Side-chain edits to a minibinder against an Undibacterium polyketide cyclase

The surface this binder covered on the Undibacterium polyketide cyclase was a helical patch of leucine and isoleucine, bordered by arginines, one of them from a strand, and by loop asparagines. Both the structures and the binding outcomes described here were computational estimates, and none was measured.

Target sequence: MATHIYNAIEIQRPVRQVFDYACSPTHWPDWHPPSLKLYMDHAGIATSGTRFEEDVRAGGRTGHLVWTVTECQDLQRWTGQATVDNGARLTVSYQFSAAPAGTLFERHLHYDLPNPLLNILNFLILRRRIAEESALSLRQLQAVLEAG

Starting binder, 66 residues: QSPLEESEAELLPVKAVMSRHADAAFDAVENGGQVSPEETARRTELFLKAFPVYEVKLAEYEALKQ

Computed backbone of the complex, before any changes:
Amino acid sequence: MATHIYNAIEIQRPVRQVFDYACSPTHWPDWHPPSLKLYMDHAGIATSGTRFEEDVRAGGRTGHLVWTVTECQDLQRWTGQATVDNGARLTVSYQFSAAPAGTLFERHLHYDLPNPLLNILNFLILRRRIAEESALSLRQLQAVLEAG
Amino acid sequence: QSPLEESEAELLPVKAVMSRHADAAFDAVENGGQVSPEETARRTELFLKAFPVYEVKLAEYEALKQ
């Protein structure tokens, strides 16, 4: 059973600044609370075909993610796909567009769990935990970028 | 103590119990080779019993917040 979580926020900064920061995964631990550590060869924007790894704690569950960037359209869209060591699969997509005072940042998270019992736990509690973390992430992204 | 503060004080312990049972059930399902099916079922039942209690308290709290 696939789960979709959507969040959006307006950030009072130019699209260039928002895009460059959000699409540089080494910065994810600075604003995305589930992101604990990134394993990348170098900092900077993760463009199409980039592979990297990440340790996470999402919804109270720790995991190790293997990422591949599947789309990076400068200033417009970014998409990554990951497999989790527990067998889950996820896709994160960012969309960037102009807003009156800056940038509209949109984030889509899709994930599938490999086990029917995990799907029951997801429906009742995990989805809520991840949705709360996802909303907080965007508020923290806004705060970090607007503080600079 | 306001009604909202009293509702929150009742919600927090119930949420903590529900969360502990949820995490125990998650652990059992994720480590199925190391946890018996009977133990997995027991942990899942504990979570399923705690979850409605939490939901009632959450709904009471949310109603007062609005």

The target's hydrophobic patch consisted of L117, L118, L121, L124, I125 and L126. The binder met it with M18, A25, F26 and V29 from helix 1 and with F47 and F51 from helix 2. Binder D23, D27 and E30 formed salt bridges to target R61, and D23 also reached target R129. Each mutant was made from and compared with the baseline, meaning the best design up to that point.

The first mutant, F51V in helix 2, reduced predicted binding. The phenylalanine had rested against target L124, whereas valine kept no stable contact with the target. The shorter side chain apparently could not span the gap, so being hydrophobic was not enough here.

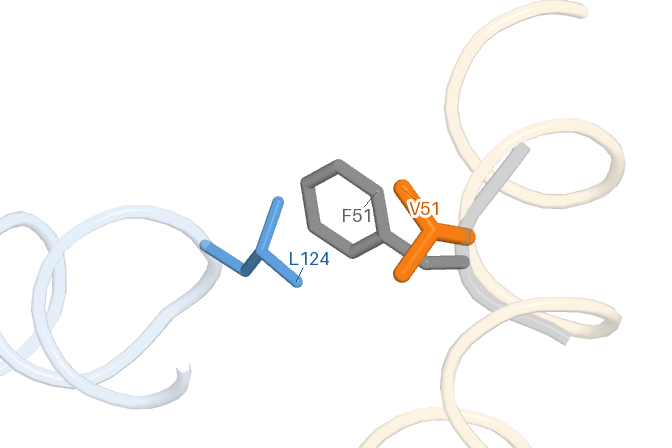
F51V beside target L124, with the old side chain in gray, the new one in orange and the target's residues in blue. Only one of the repeated predictions is pictured each time, with dashes for its possible hydrogen bonds; the text goes by what most predictions agree on, which may be fewer bonds.

S19A, in helix 1, came out behind in the prediction. Serine and alanine both only grazed target R129, so the contacts did not explain the loss. One possibility is that a polar group suited the neighborhood of that arginine better than a methyl did.

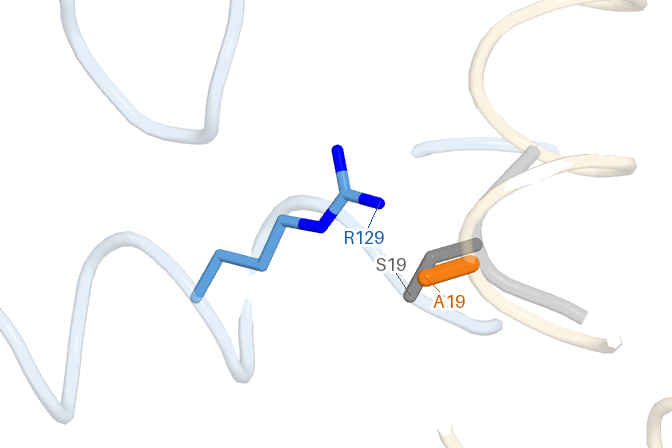
S19A shown with target R129.

With H21A, also in helix 1, predicted binding was essentially unchanged. Neither histidine nor alanine made a lasting contact with the target, which suggested that the ring contributed little to the interface. The baseline kept H21.

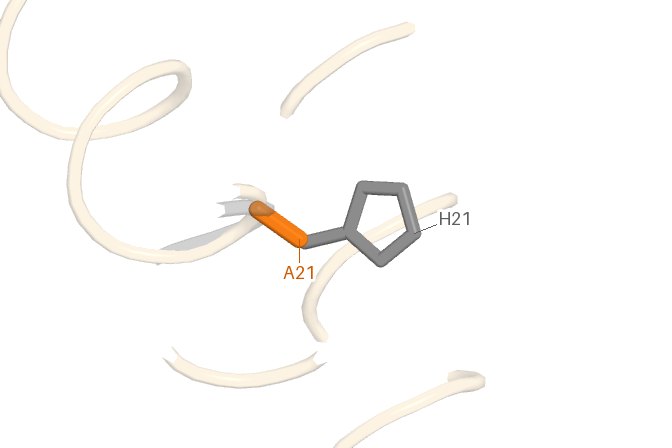
H21A, with no target residue near enough to be drawn.

V29Y ranked about level with the baseline. Valine at this helix 1 position lay against target L117 and L118, and tyrosine kept both while extending to L121. There was evidently room for a ring, but the added contact brought no clear benefit, and the edit was not carried forward.

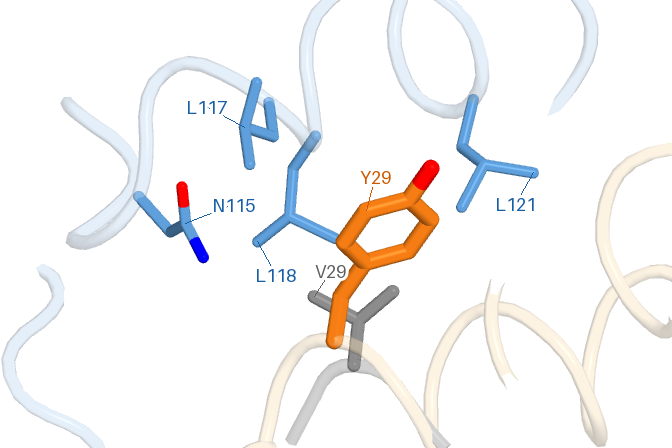
V29Y among target N115, L117, L118 and L121.

Y54E, in helix 2, gave a large predicted loss. The tyrosine had only brushed target R128, and the mutant could not be placed reliably on the target. A glutamate near an arginine might look attractive, and so light a contact did not explain the size of the loss. The ring may have been supporting the binder's own structure.

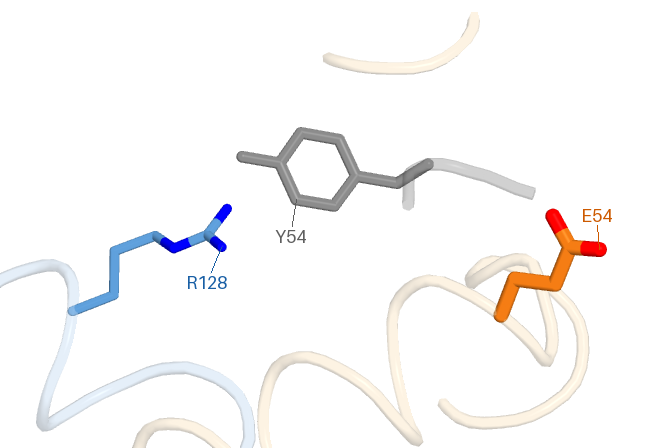
Y54E laid onto the baseline's pose, with target R128.

The next mutant combined A25E and E30D in helix 1, and it ranked far worse. In the baseline, A25 sat against target L121 and E30 paired with target R61; the mutant had no dependable bound model to compare. Pushing a charge against a leucine was a plausible cause, although this pair alone could not assign the blame.

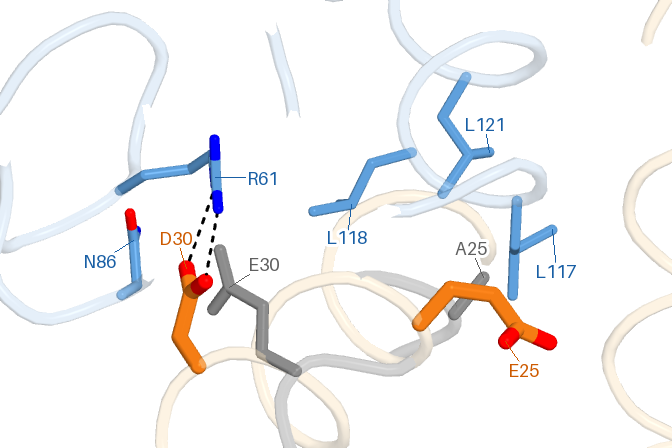
A25E and E30D with target R61, N86, L117, L118 and L121.

E30Q together with F47V left the modelled interaction about as strong as before. Glutamine replaced the salt bridge to target R61 with a hydrogen bond, while valine in helix 2 held on to target L121 and L124 but lost I125. Binder M18 and L48 both gained packing against target L124, which may have compensated. Neither edit was kept.

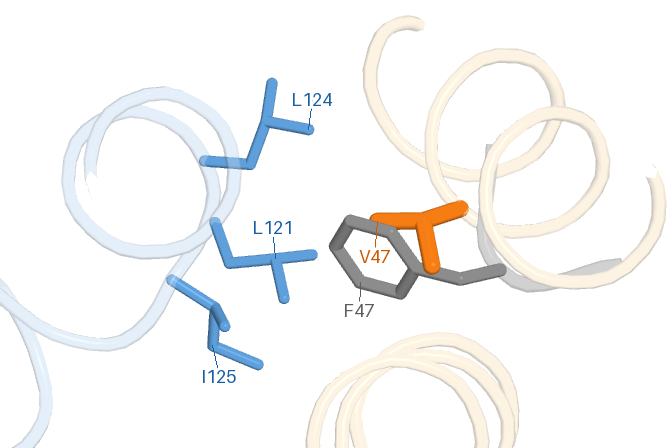
F47V facing target L121, L124 and I125.

L48G made no appreciable difference to predicted binding. This helix 2 leucine had a marginal contact with target L124, which disappeared with glycine, and binder F47 also lost its contact with target I125. Position 48 therefore seemed peripheral, tolerating even a residue that usually destabilizes helices. The starting design remained the baseline.

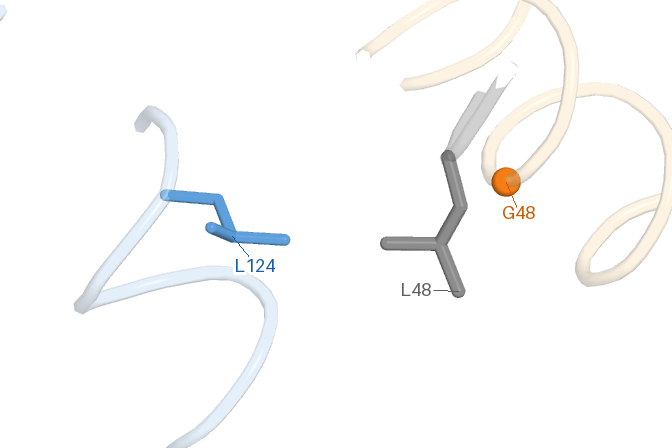
L48G next to target L124.

S19D improved predicted binding. Where serine had scarcely reached target R129, aspartate formed a salt bridge with it. Alongside the alanine result, this suggested an order of preference next to the arginine: a negative charge first, a neutral hydroxyl second and a methyl last. The S19D mutant became the baseline.

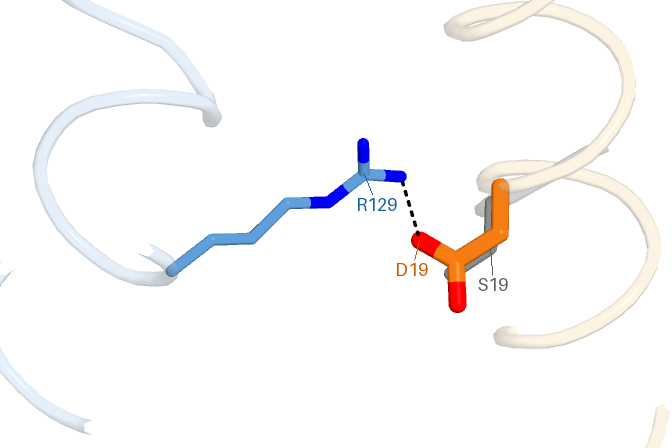
S19D shown with target R129.

E30K paired with F47Y came out far behind in the prediction. In the new baseline, E30 had a salt bridge to target R61, a hydrogen bond to N86 and contact with L118, while F47 covered target L121, L124 and I125. No trustworthy pose emerged for the mutant. Lysine could have repelled the arginine, and the tyrosine hydroxyl could have been costly to bury among hydrocarbons, but the two effects were not separated.

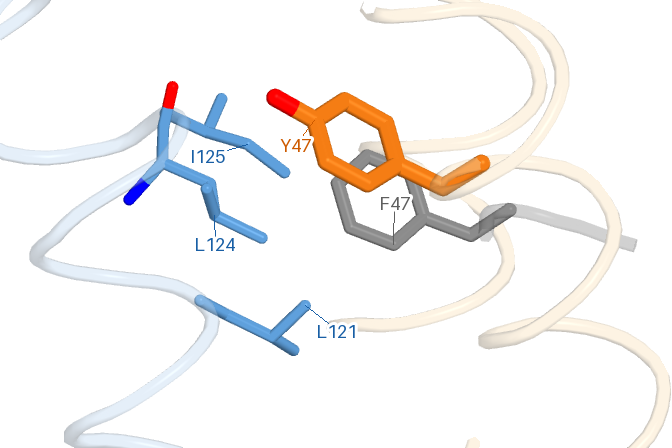
F47Y facing target L121, L124 and I125.

On its own, E30D produced a predicted gain. The shorter acid kept the salt bridge to target R61 but gave up target N86 and L118, and binder D23 and D27 lost their bridges to R61. Those contacts did not account for the improvement. The result did point toward A25E as the likelier problem in the earlier pair, though that mutant had also lacked D19. The baseline now carried S19D and E30D.

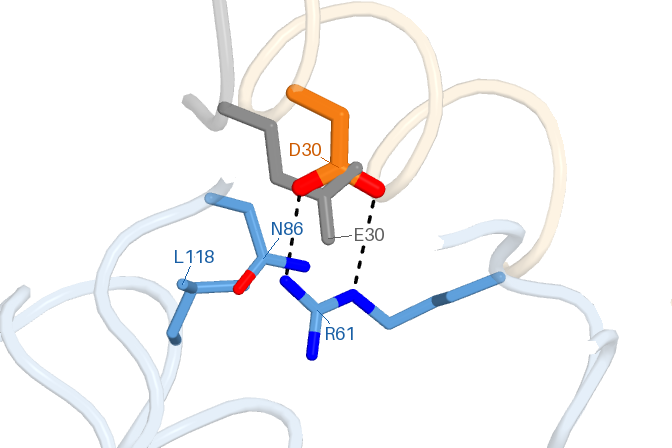
E30D with target R61, N86 and L118.

The modelled interaction became much weaker with F26A and E55L. F26 had been central, touching target R61, L118, L121, I125 and L126, and E55 in helix 2 had formed a salt bridge with target R128. The mutant's placement was too uncertain to read contacts from. It removed both a large hydrophobic anchor and a charge pair, and either or both could have mattered.

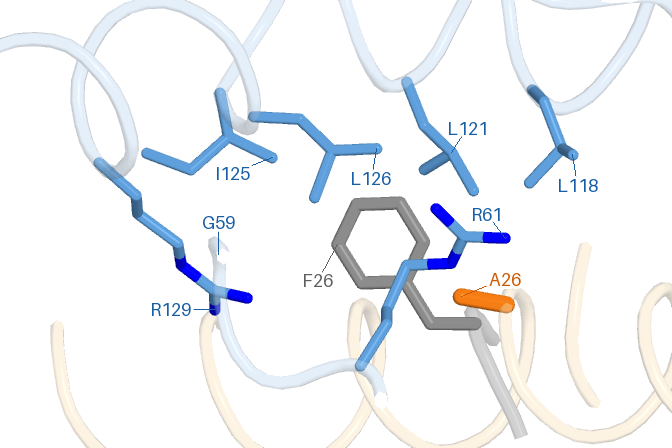
F26A surrounded by target G59, R61, L118, L121, I125, L126 and R129.

F26Y ranked far worse than the baseline. The edit added just a hydroxyl to the ring that had nestled between target R61 and the hydrophobic patch, yet no convincing complex was predicted. The site probably lacked either the room for that oxygen or a partner to satisfy it once buried. As a single edit, this was direct evidence that the prediction was sensitive to position 26.

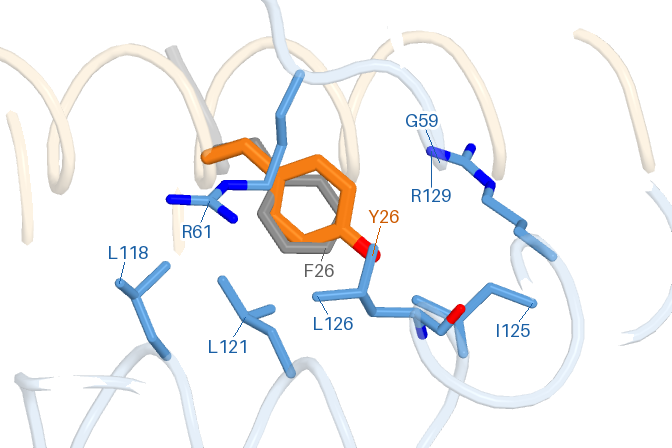
F26Y surrounded by target G59, R61, L118, L121, I125, L126 and R129.

Combining D19W with T44F sharply reduced predicted binding. D19 had held target R129 through a salt bridge and a backbone hydrogen bond, while T44 in helix 2 had only skimmed target L117. The mutant gave no reliable binding geometry. Tryptophan could not supply the charge pair, and either large ring might have crowded the interface, so the loss could not be pinned on one edit.

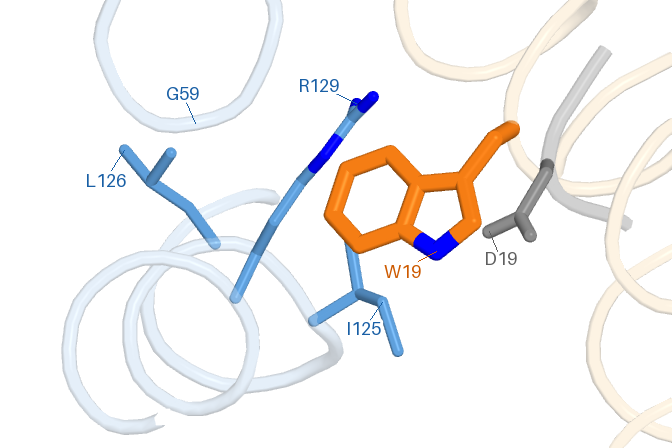
D19W near target G59, I125, L126 and R129.

T40I, in helix 2, was roughly neutral in the prediction. Threonine and isoleucine each made only glancing contact with target L117. The position was presumably too far out for extra hydrophobicity to pay off, and the baseline kept T40.

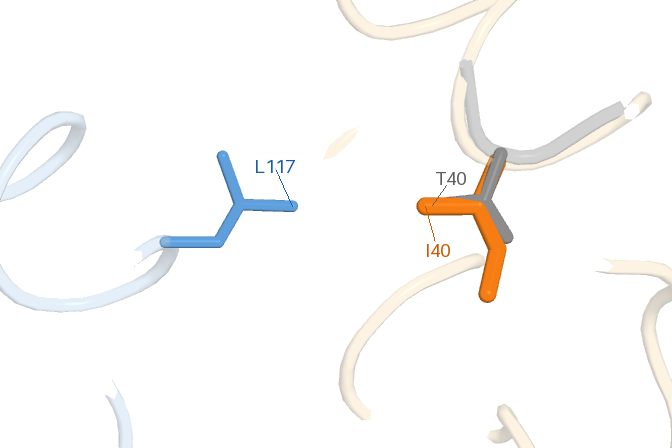
T40I next to target L117.

A22F with T44L came out ahead in the prediction. Alanine in helix 1 had hardly reached target I125 and R129, whereas phenylalanine packed against L121, I125, L126 and R129. Leucine at binder position 44 exchanged a faint contact with target L117 for packing against L121. Elsewhere, binder D27 regained its bridge to target R61, D30 traded R61 for a hydrogen bond and packing with target N86, and F26 lost target I125. Both edits plausibly filled spare space over the hydrophobic patch, but neither was tested alone. They were carried forward together.

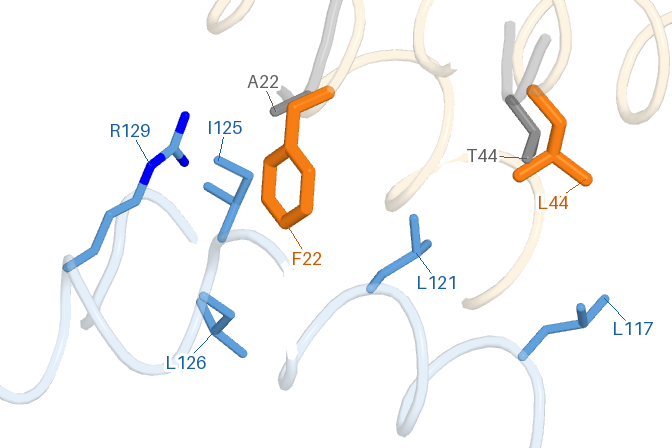
A22F and T44L with target L117, L121, I125, L126 and R129.

That mutant was the best design overall, carrying S19D, A22F, E30D and T44L. It ranked far better than the start, and its interface was predicted with confidence.

Final binder: QSPLEESEAELLPVKAVMDRHFDAAFDAVDNGGQVSPEETARRLELFLKAFPVYEVKLAEYEALKQ

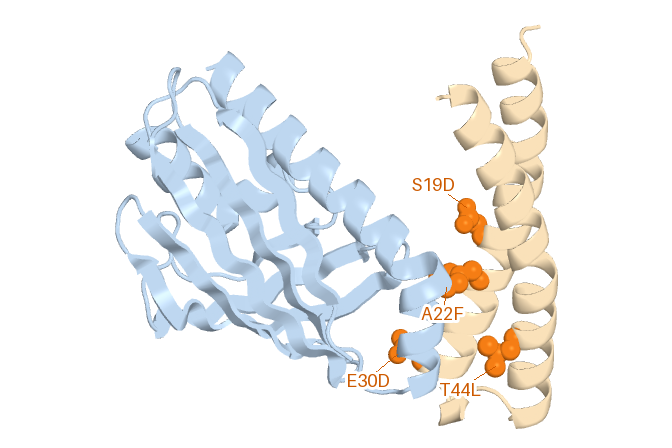
The whole final complex, with the target in pale blue, the binder in pale orange and the side chains changed by S19D, A22F, E30D and T44L as orange spheres.

Taken together, the predictions favored a hydrophobic center with acidic residues around it. Binder F22, F26, F47 and F51 covered the target's leucines and isoleucine, supported by M18, V29 and L44. The clearest preferences were phenylalanine over tyrosine at 26 and over valine at 51, while larger hydrophobic residues at 22 and 44 helped as a pair. Position 47 accepted valine, at least alongside E30Q. Around the edge, binder D19 paired with target R129, D23 with R61 and R129, D27 with R61, and E55 with R128. Aspartate was the preferred residue tried at both 19 and 30, with D30 ending up against target N86 and L118.

The predictions argued against shrinking binder F51, adding a hydroxyl to F26, putting alanine at 19 or replacing Y54 with glutamate. With less certainty, since the edits came in pairs, they also disfavored a charge at 25, lysine at 30, tyrosine at 47, bulky aromatics at 19 and 44, and stripping the ring from 26 or the acid from 55. The edits tried at 21, 29, 40 and 48 were tolerated but offered no predicted gain.